# Shaping a nanobody against HypC

HypC is a small bacterial protein that helps assemble hydrogenases. The nanobody's site on it spans the N-terminus, neighbouring strands and loops, and part of the C-terminal region.

Target sequence: MCLAVPMKVIEINGSLGMGEVGGVKREINLMLLSDIKIGEYVIVHAGSAIQKLDEAEAEKTLSLLREMVEKTNYFPSELLCMNYQ

Starting nanobody: EVQLVESGGGLVQPGGSLRLSCAASGVTFSNSVMGWFRQAPGKGREFVATHFLGILLTRTNYADSVKGRFTISRDNAGNSVYLQMNSLRAEDTAVYYCLFLTPSPEDPWNSIQYWGQGTQVTVSS

All structures and outcomes here are computed rather than measured, with each change judged from its predicted interface. Numbering runs sequentially along each chain, not by an antibody scheme.

## The loops around the target's His45 and Ala46

What does tryptophan in place of the binder's Leu101 do? Predicted affinity decreases. This CDR3 leucine only grazes the target's Ala46 and Ser48, and with tryptophan the nanobody cannot be placed reliably, perhaps because the ring lacks room.

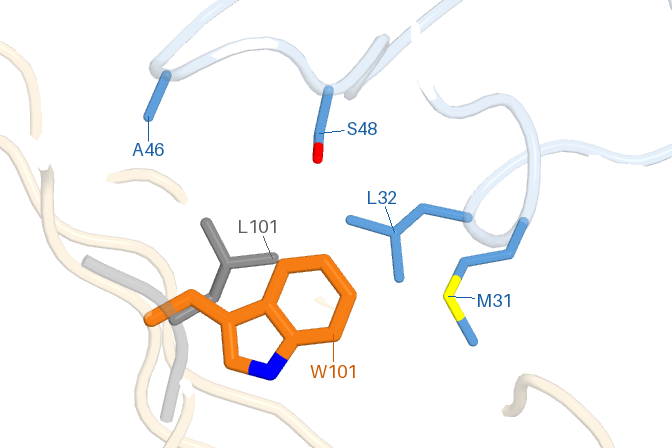
Tryptophan (orange) in place of Leu101 (gray), with target residues Met31, Leu32, Ala46 and Ser48 in blue. The close-ups each come from a single predicted structure, whose polar contacts are dashed; the text goes by what most predictions agree on, which may be fewer bonds.

How does leucine in place of Asn31, in CDR1, fare? It is predicted to bind worse than the starting design. Asn31 hydrogen-bonds to the backbone of the target's Cys2 and lies against His45. Leucine leaves the pose uncertain, plausibly because its side chain cannot form that bond.

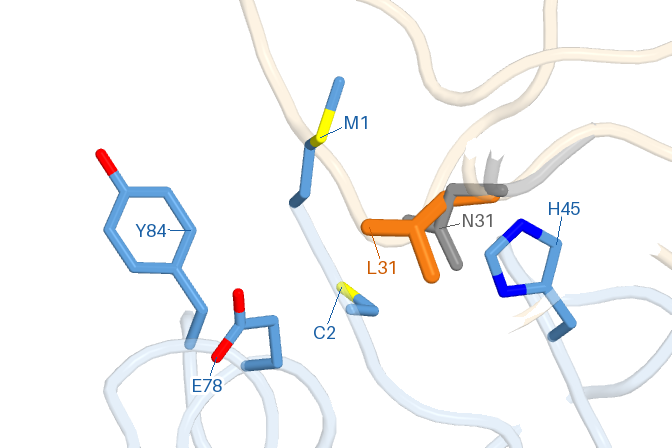
Leucine in place of Asn31, with the target's Met1, Cys2 and His45.

What comes of tyrosine in place of Phe52 and serine in place of Leu53, both in CDR2, with arginine in place of Pro108 in CDR3? The trio is predicted to bind better and becomes the current lead. Tyr52 covers the target's Ala4, His45 and Ile50 as phenylalanine did, Arg108 keeps proline's contact with Cys81, and position 53 has no lasting partner either way. The binder's Trp109 and Ser111 now engage the target's Ala46, though Trp109 loses a backbone hydrogen bond to Gly47. No single change can be credited.

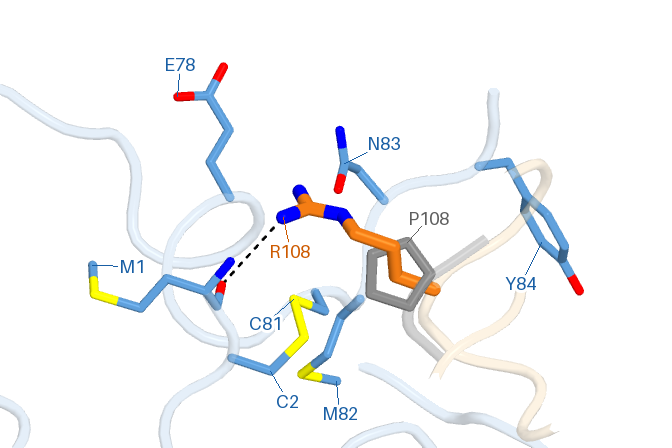
Arginine in place of Pro108, with the target's Cys2, Glu78 and Cys81.

## CDR2 and the target's strands

Does valine in place of the binder's Thr50 matter? Predicted affinity increases, and the change is kept. Both side chains rest on the target's Leu32, but valine has a methyl where threonine has a hydroxyl, which probably suits this nonpolar neighbour. The binder's Val33 also gains contact with the target's Ile50, while framework Asn61 bonds to the Ile50 backbone and meets Gln51.

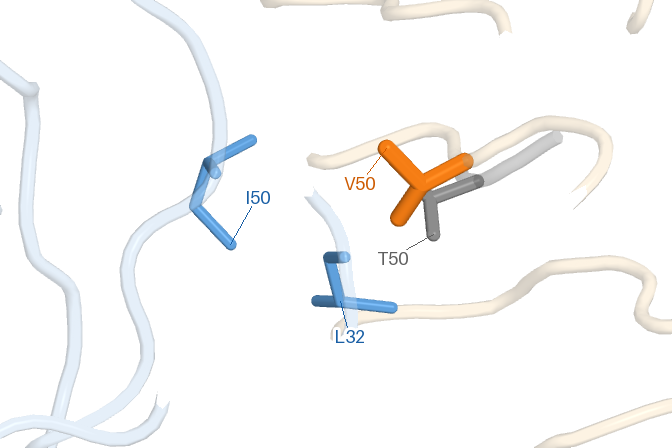
Valine in place of Thr50, with the target's Leu32 and Ile50.

What about asparagine in place of both Leu57 in CDR2 and Ser104 in CDR3? This design is predicted to bind better, so both changes join the current lead. Leu57 only brushes the target's Ala4, Ile43 and Thr61, and neither Ser104 nor the new asparagines hold a contact. The benefit may be indirect, since the binder's Arg59 now lies against the target's Ile43 and forms a salt bridge with Glu57.

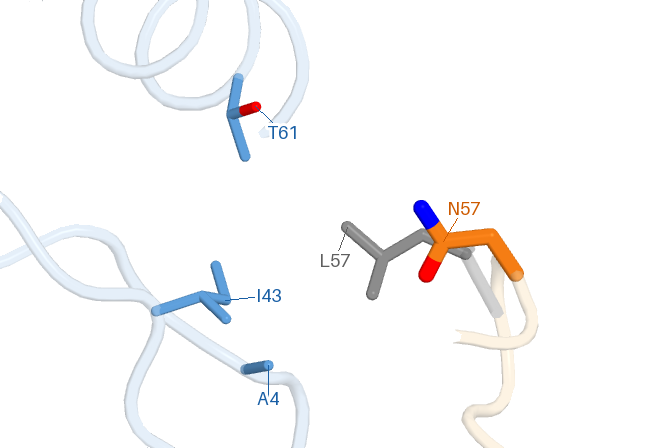
Asparagine in place of Leu57, with the target's Ala4, Ile43 and Thr61.

How does the binder respond to threonine in place of Ile55, with glutamate in place of both Asp107 and Gln113? Predicted affinity decreases sharply. Ile55's packing against the target's Met1 and Leu3 gives way to a faint touch on Cys2. Neither glutamate preserves the earlier contact, a hydrogen bond to Gln85 from position 107 and packing against Met31 from position 113. The whole pose shifts, and any of these losses could contribute.

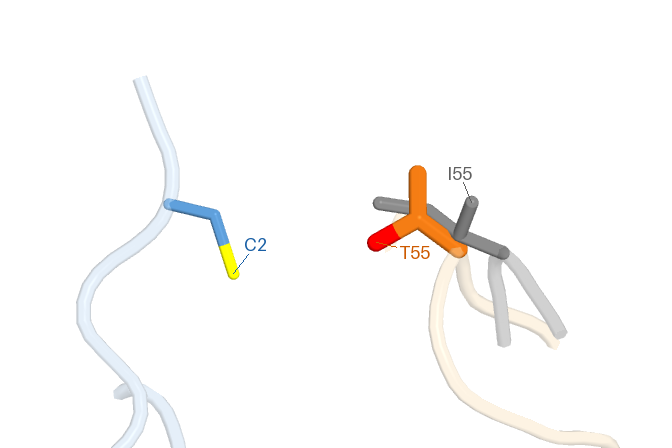
Threonine in place of Ile55 near the target's Cys2, with the old binder laid onto the new pose.

And valine in place of the binder's Tyr52, on its own? The variant is predicted to bind far worse. Tyrosine spans the target's Ala4, His45 and Ile50, whereas valine yields no dependable pose. A short, branched side chain probably cannot cover the surface that an aromatic ring does.

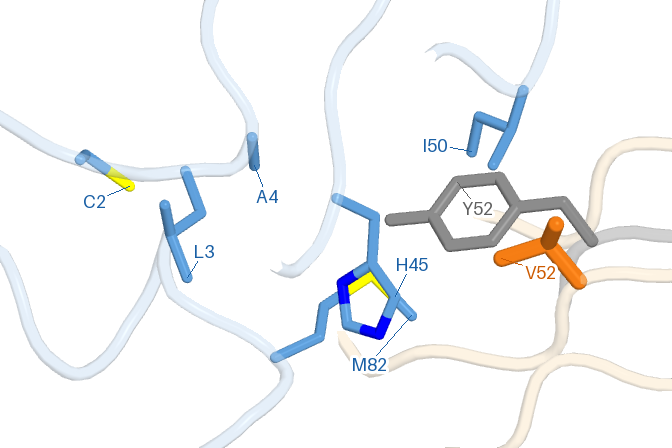
Valine in place of Tyr52, with the target's Ala4, His45 and Ile50.

## The target's N-terminus and the patch around Arg26

What follows from aspartate in place of the binder's Asn31 and leucine in place of Trp109? Predicted affinity decreases. Asp31 keeps the hydrogen bond to the target's Cys2 and adds one to His45. Trp109 reaches the target's Met7, Arg26, Ile28, Val44, Ala46, Gly47 and Met82 and bonds to the Glu27 backbone, while leucine manages only Arg26, Leu80 and a backbone bond with Gly47. That smaller footprint is the likelier cause, although this round does not isolate it.

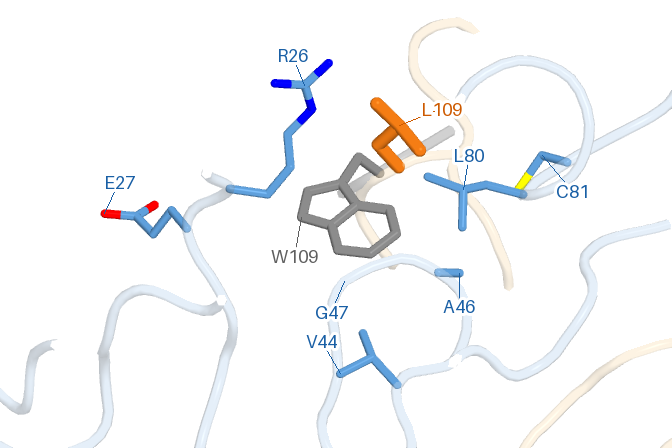
Leucine in place of Trp109, with the target's Arg26, Gly47 and Leu80.

Does leucine in place of Ile55 in CDR2 make a difference? Predicted affinity is essentially unchanged, and the current lead keeps isoleucine. Both isomers sit against the target's Met1 and Leu3, suggesting that this nonpolar spot tolerates either branching.

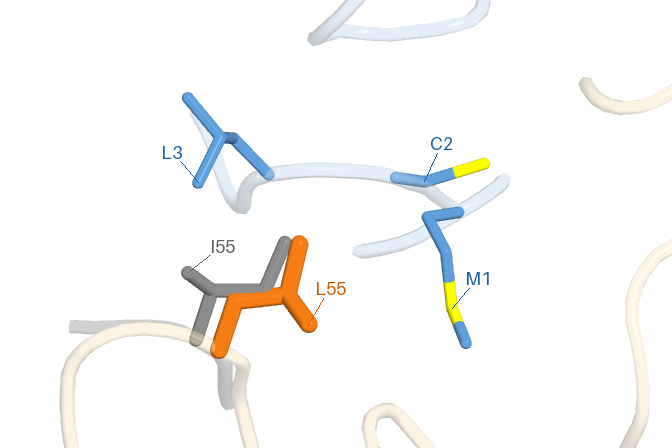
Leucine in place of Ile55, with the target's Met1, Cys2 and Leu3.

What if leucine in place of Ile55 comes with asparagine in place of Val33 and serine in place of Tyr52? This nanobody is predicted to bind far worse, and its placement is unclear. Since Leu55 alone is neutral, suspicion falls on the other changes, which put small polar groups where Val33 and Tyr52 meet the target's nonpolar Ile50.

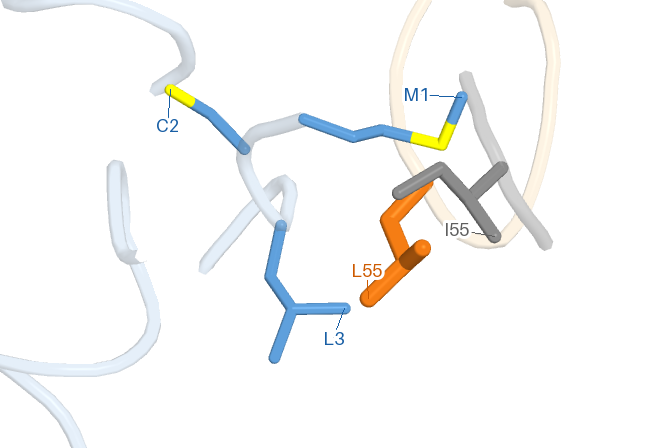
Leucine in place of Ile55 in the combined variant, with the target's Met1, Cys2 and Leu3.

How does the binder fare with aspartate in place of Asn31, threonine in place of Tyr52 and leucine in place of Ser111? A large decrease in predicted affinity follows, with no trustworthy pose. In the current lead, Asn31 and Ser111 hydrogen-bond to the target's backbone at Cys2 and Ala46, respectively. Aspartate keeps its bond in an earlier round, so the missing ring at 52 and hydroxyl at 111 are likelier explanations.

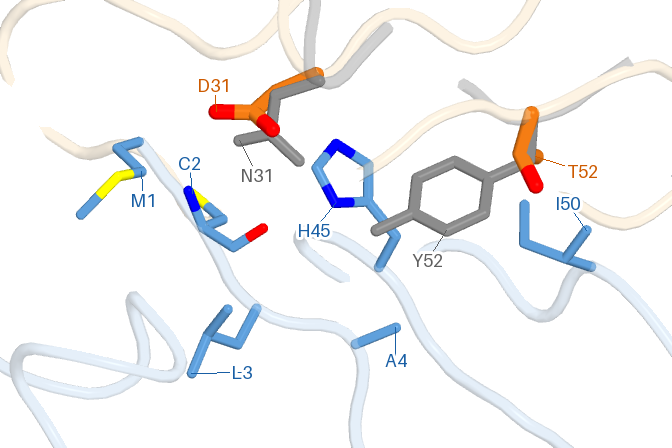
Aspartate in place of Asn31 and threonine in place of Tyr52, laid onto the earlier design's pose, with the target's Cys2, Ala4, His45 and Ile50.

What happens in CDR3 with phenylalanine in place of Leu99 and glutamine in place of Trp109? The pair is predicted to bind worse. Phe99 presses on the target's Leu32, which leucine only skims, but the binder's Val50 loses its contact there. Gln109 hydrogen-bonds to the target's Arg26 and, through its backbone, to Gly47, which probably fails to repay the loss of tryptophan's broad packing.

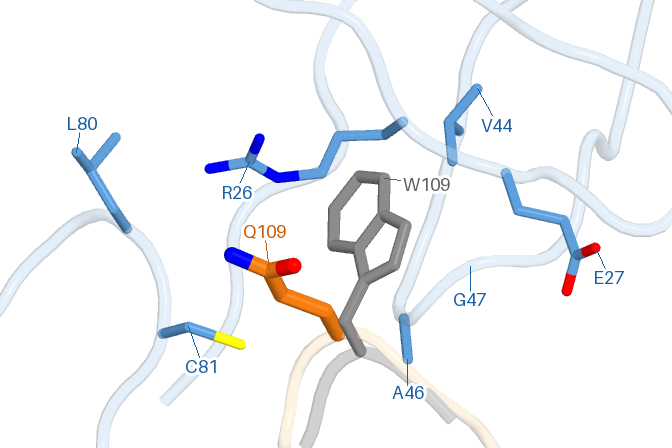
Glutamine in place of Trp109, with the target's Arg26, Val44 and Gly47.

## The target's helices, its tail and Ile50

What is the effect of valine in place of the binder's Asn31, phenylalanine in place of Leu56 and proline in place of Arg59? Predicted affinity decreases steeply. Val31 touches the target's His45 but lacks the bond to Cys2, and Phe56 trades packing against Met68 for a glancing contact with Leu3. Pro59 scarcely reaches Gln51, giving up arginine's hydrogen bond there, its contact with Ile43 and its salt bridge to Glu57. The share of each loss is unknown.

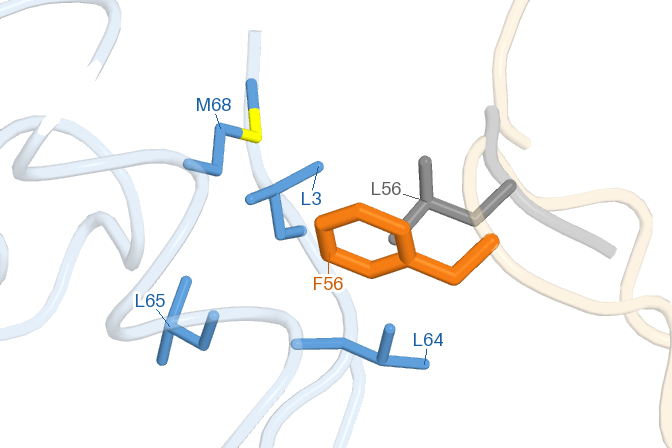
Phenylalanine in place of Leu56, with the target's Leu3, Leu64, Leu65 and Met68.

What about arginine in place of Tyr52 together with tyrosine in place of Trp109? The nanobody is predicted to bind far worse and has no well-defined pose. Flexible, charged arginine may be a poor match for the target's Ala4, His45 and Ile50, and tyrosine may cover less of tryptophan's patch around Val44. Either or both could be responsible.

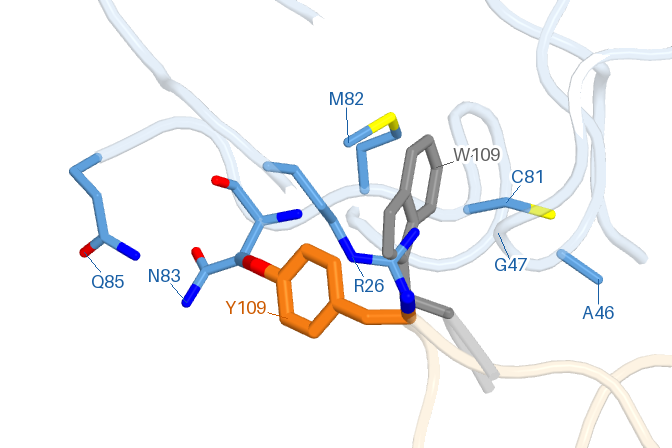
Tyrosine in place of Trp109, with the target's Arg26, Ala46, Gly47 and Met82.

How does leucine in place of the binder's Ile55 combine with isoleucine in place of Arg108? Predicted affinity decreases greatly. Leu55 retains the target's Met1 but not Leu3, and Ile108 meets Cys81 as arginine does. Next door, the binder's Trp109 loses the target's Ile28 and Val44. Because Leu55 alone is neutral, Ile108 is the probable cause, perhaps by reshaping CDR3.

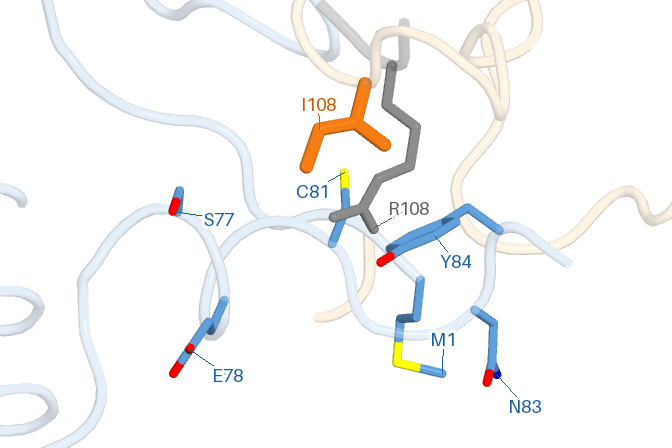
Isoleucine in place of Arg108, with the target's Met1, Glu78 and Cys81.

What does leucine in place of Val33 in CDR1 bring? It is predicted to bind about as well as the current lead, which keeps valine. Both residues contact the target's Ile50. The binder's Asn31 and Pro103 gain packing against the target's His45, without evident benefit.

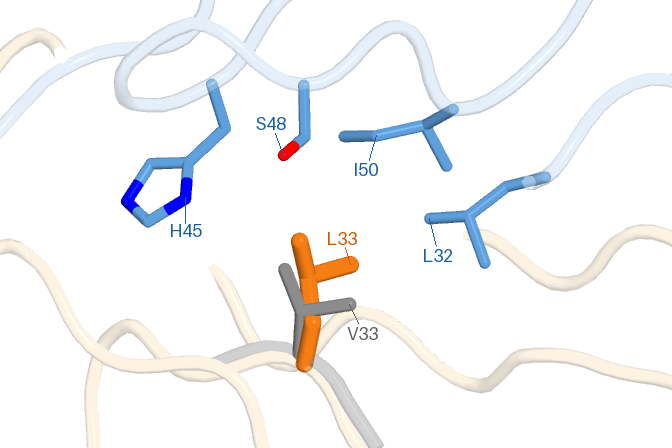
Leucine in place of Val33, with the target's Leu32, His45 and Ile50.

## The whole interface

The best design comes from the fifth round and carries Val50, Tyr52, Ser53, Asn57, Asn104 and Arg108. It is predicted to bind far better than the start, although confidence in its modelled interface is only moderate.

Final nanobody: EVQLVESGGGLVQPGGSLRLSCAASGVTFSNSVMGWFRQAPGKGREFVAVHYSGILNTRTNYADSVKGRFTISRDNAGNSVYLQMNSLRAEDTAVYYCLFLTPNPEDRWNSIQYWGQGTQVTVSS

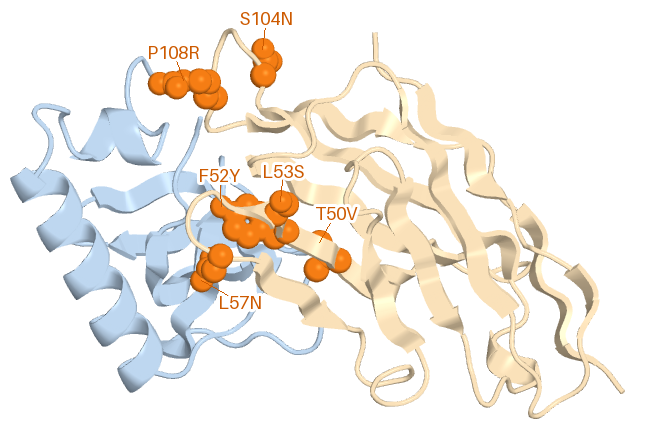
The final complex, with the target pale blue, the binder pale orange and the side chains that differ from the start as orange spheres.

The predictions favor an aromatic ring at binder position 52, over the target's Ala4, His45 and Ile50. They also favor tryptophan at 109 against the patch around the target's Arg26 and Val44, though that evidence comes from combined changes. Aliphatic binder residues suit the nonpolar spots: valine at 50 for the target's Leu32, valine or leucine at 33 for Ile50, and isoleucine or leucine at 55 for Met1 and Leu3.

Around these, the favored binder keeps hydrogen-bonding side chains at 31 and 111, arginine at 108, and Arg59 facing the target's Gln51 and Glu57. The predictions argue against losing the ring at 52, shrinking Trp109, or placing tryptophan at 101, leucine at 31 or, probably, isoleucine at 108.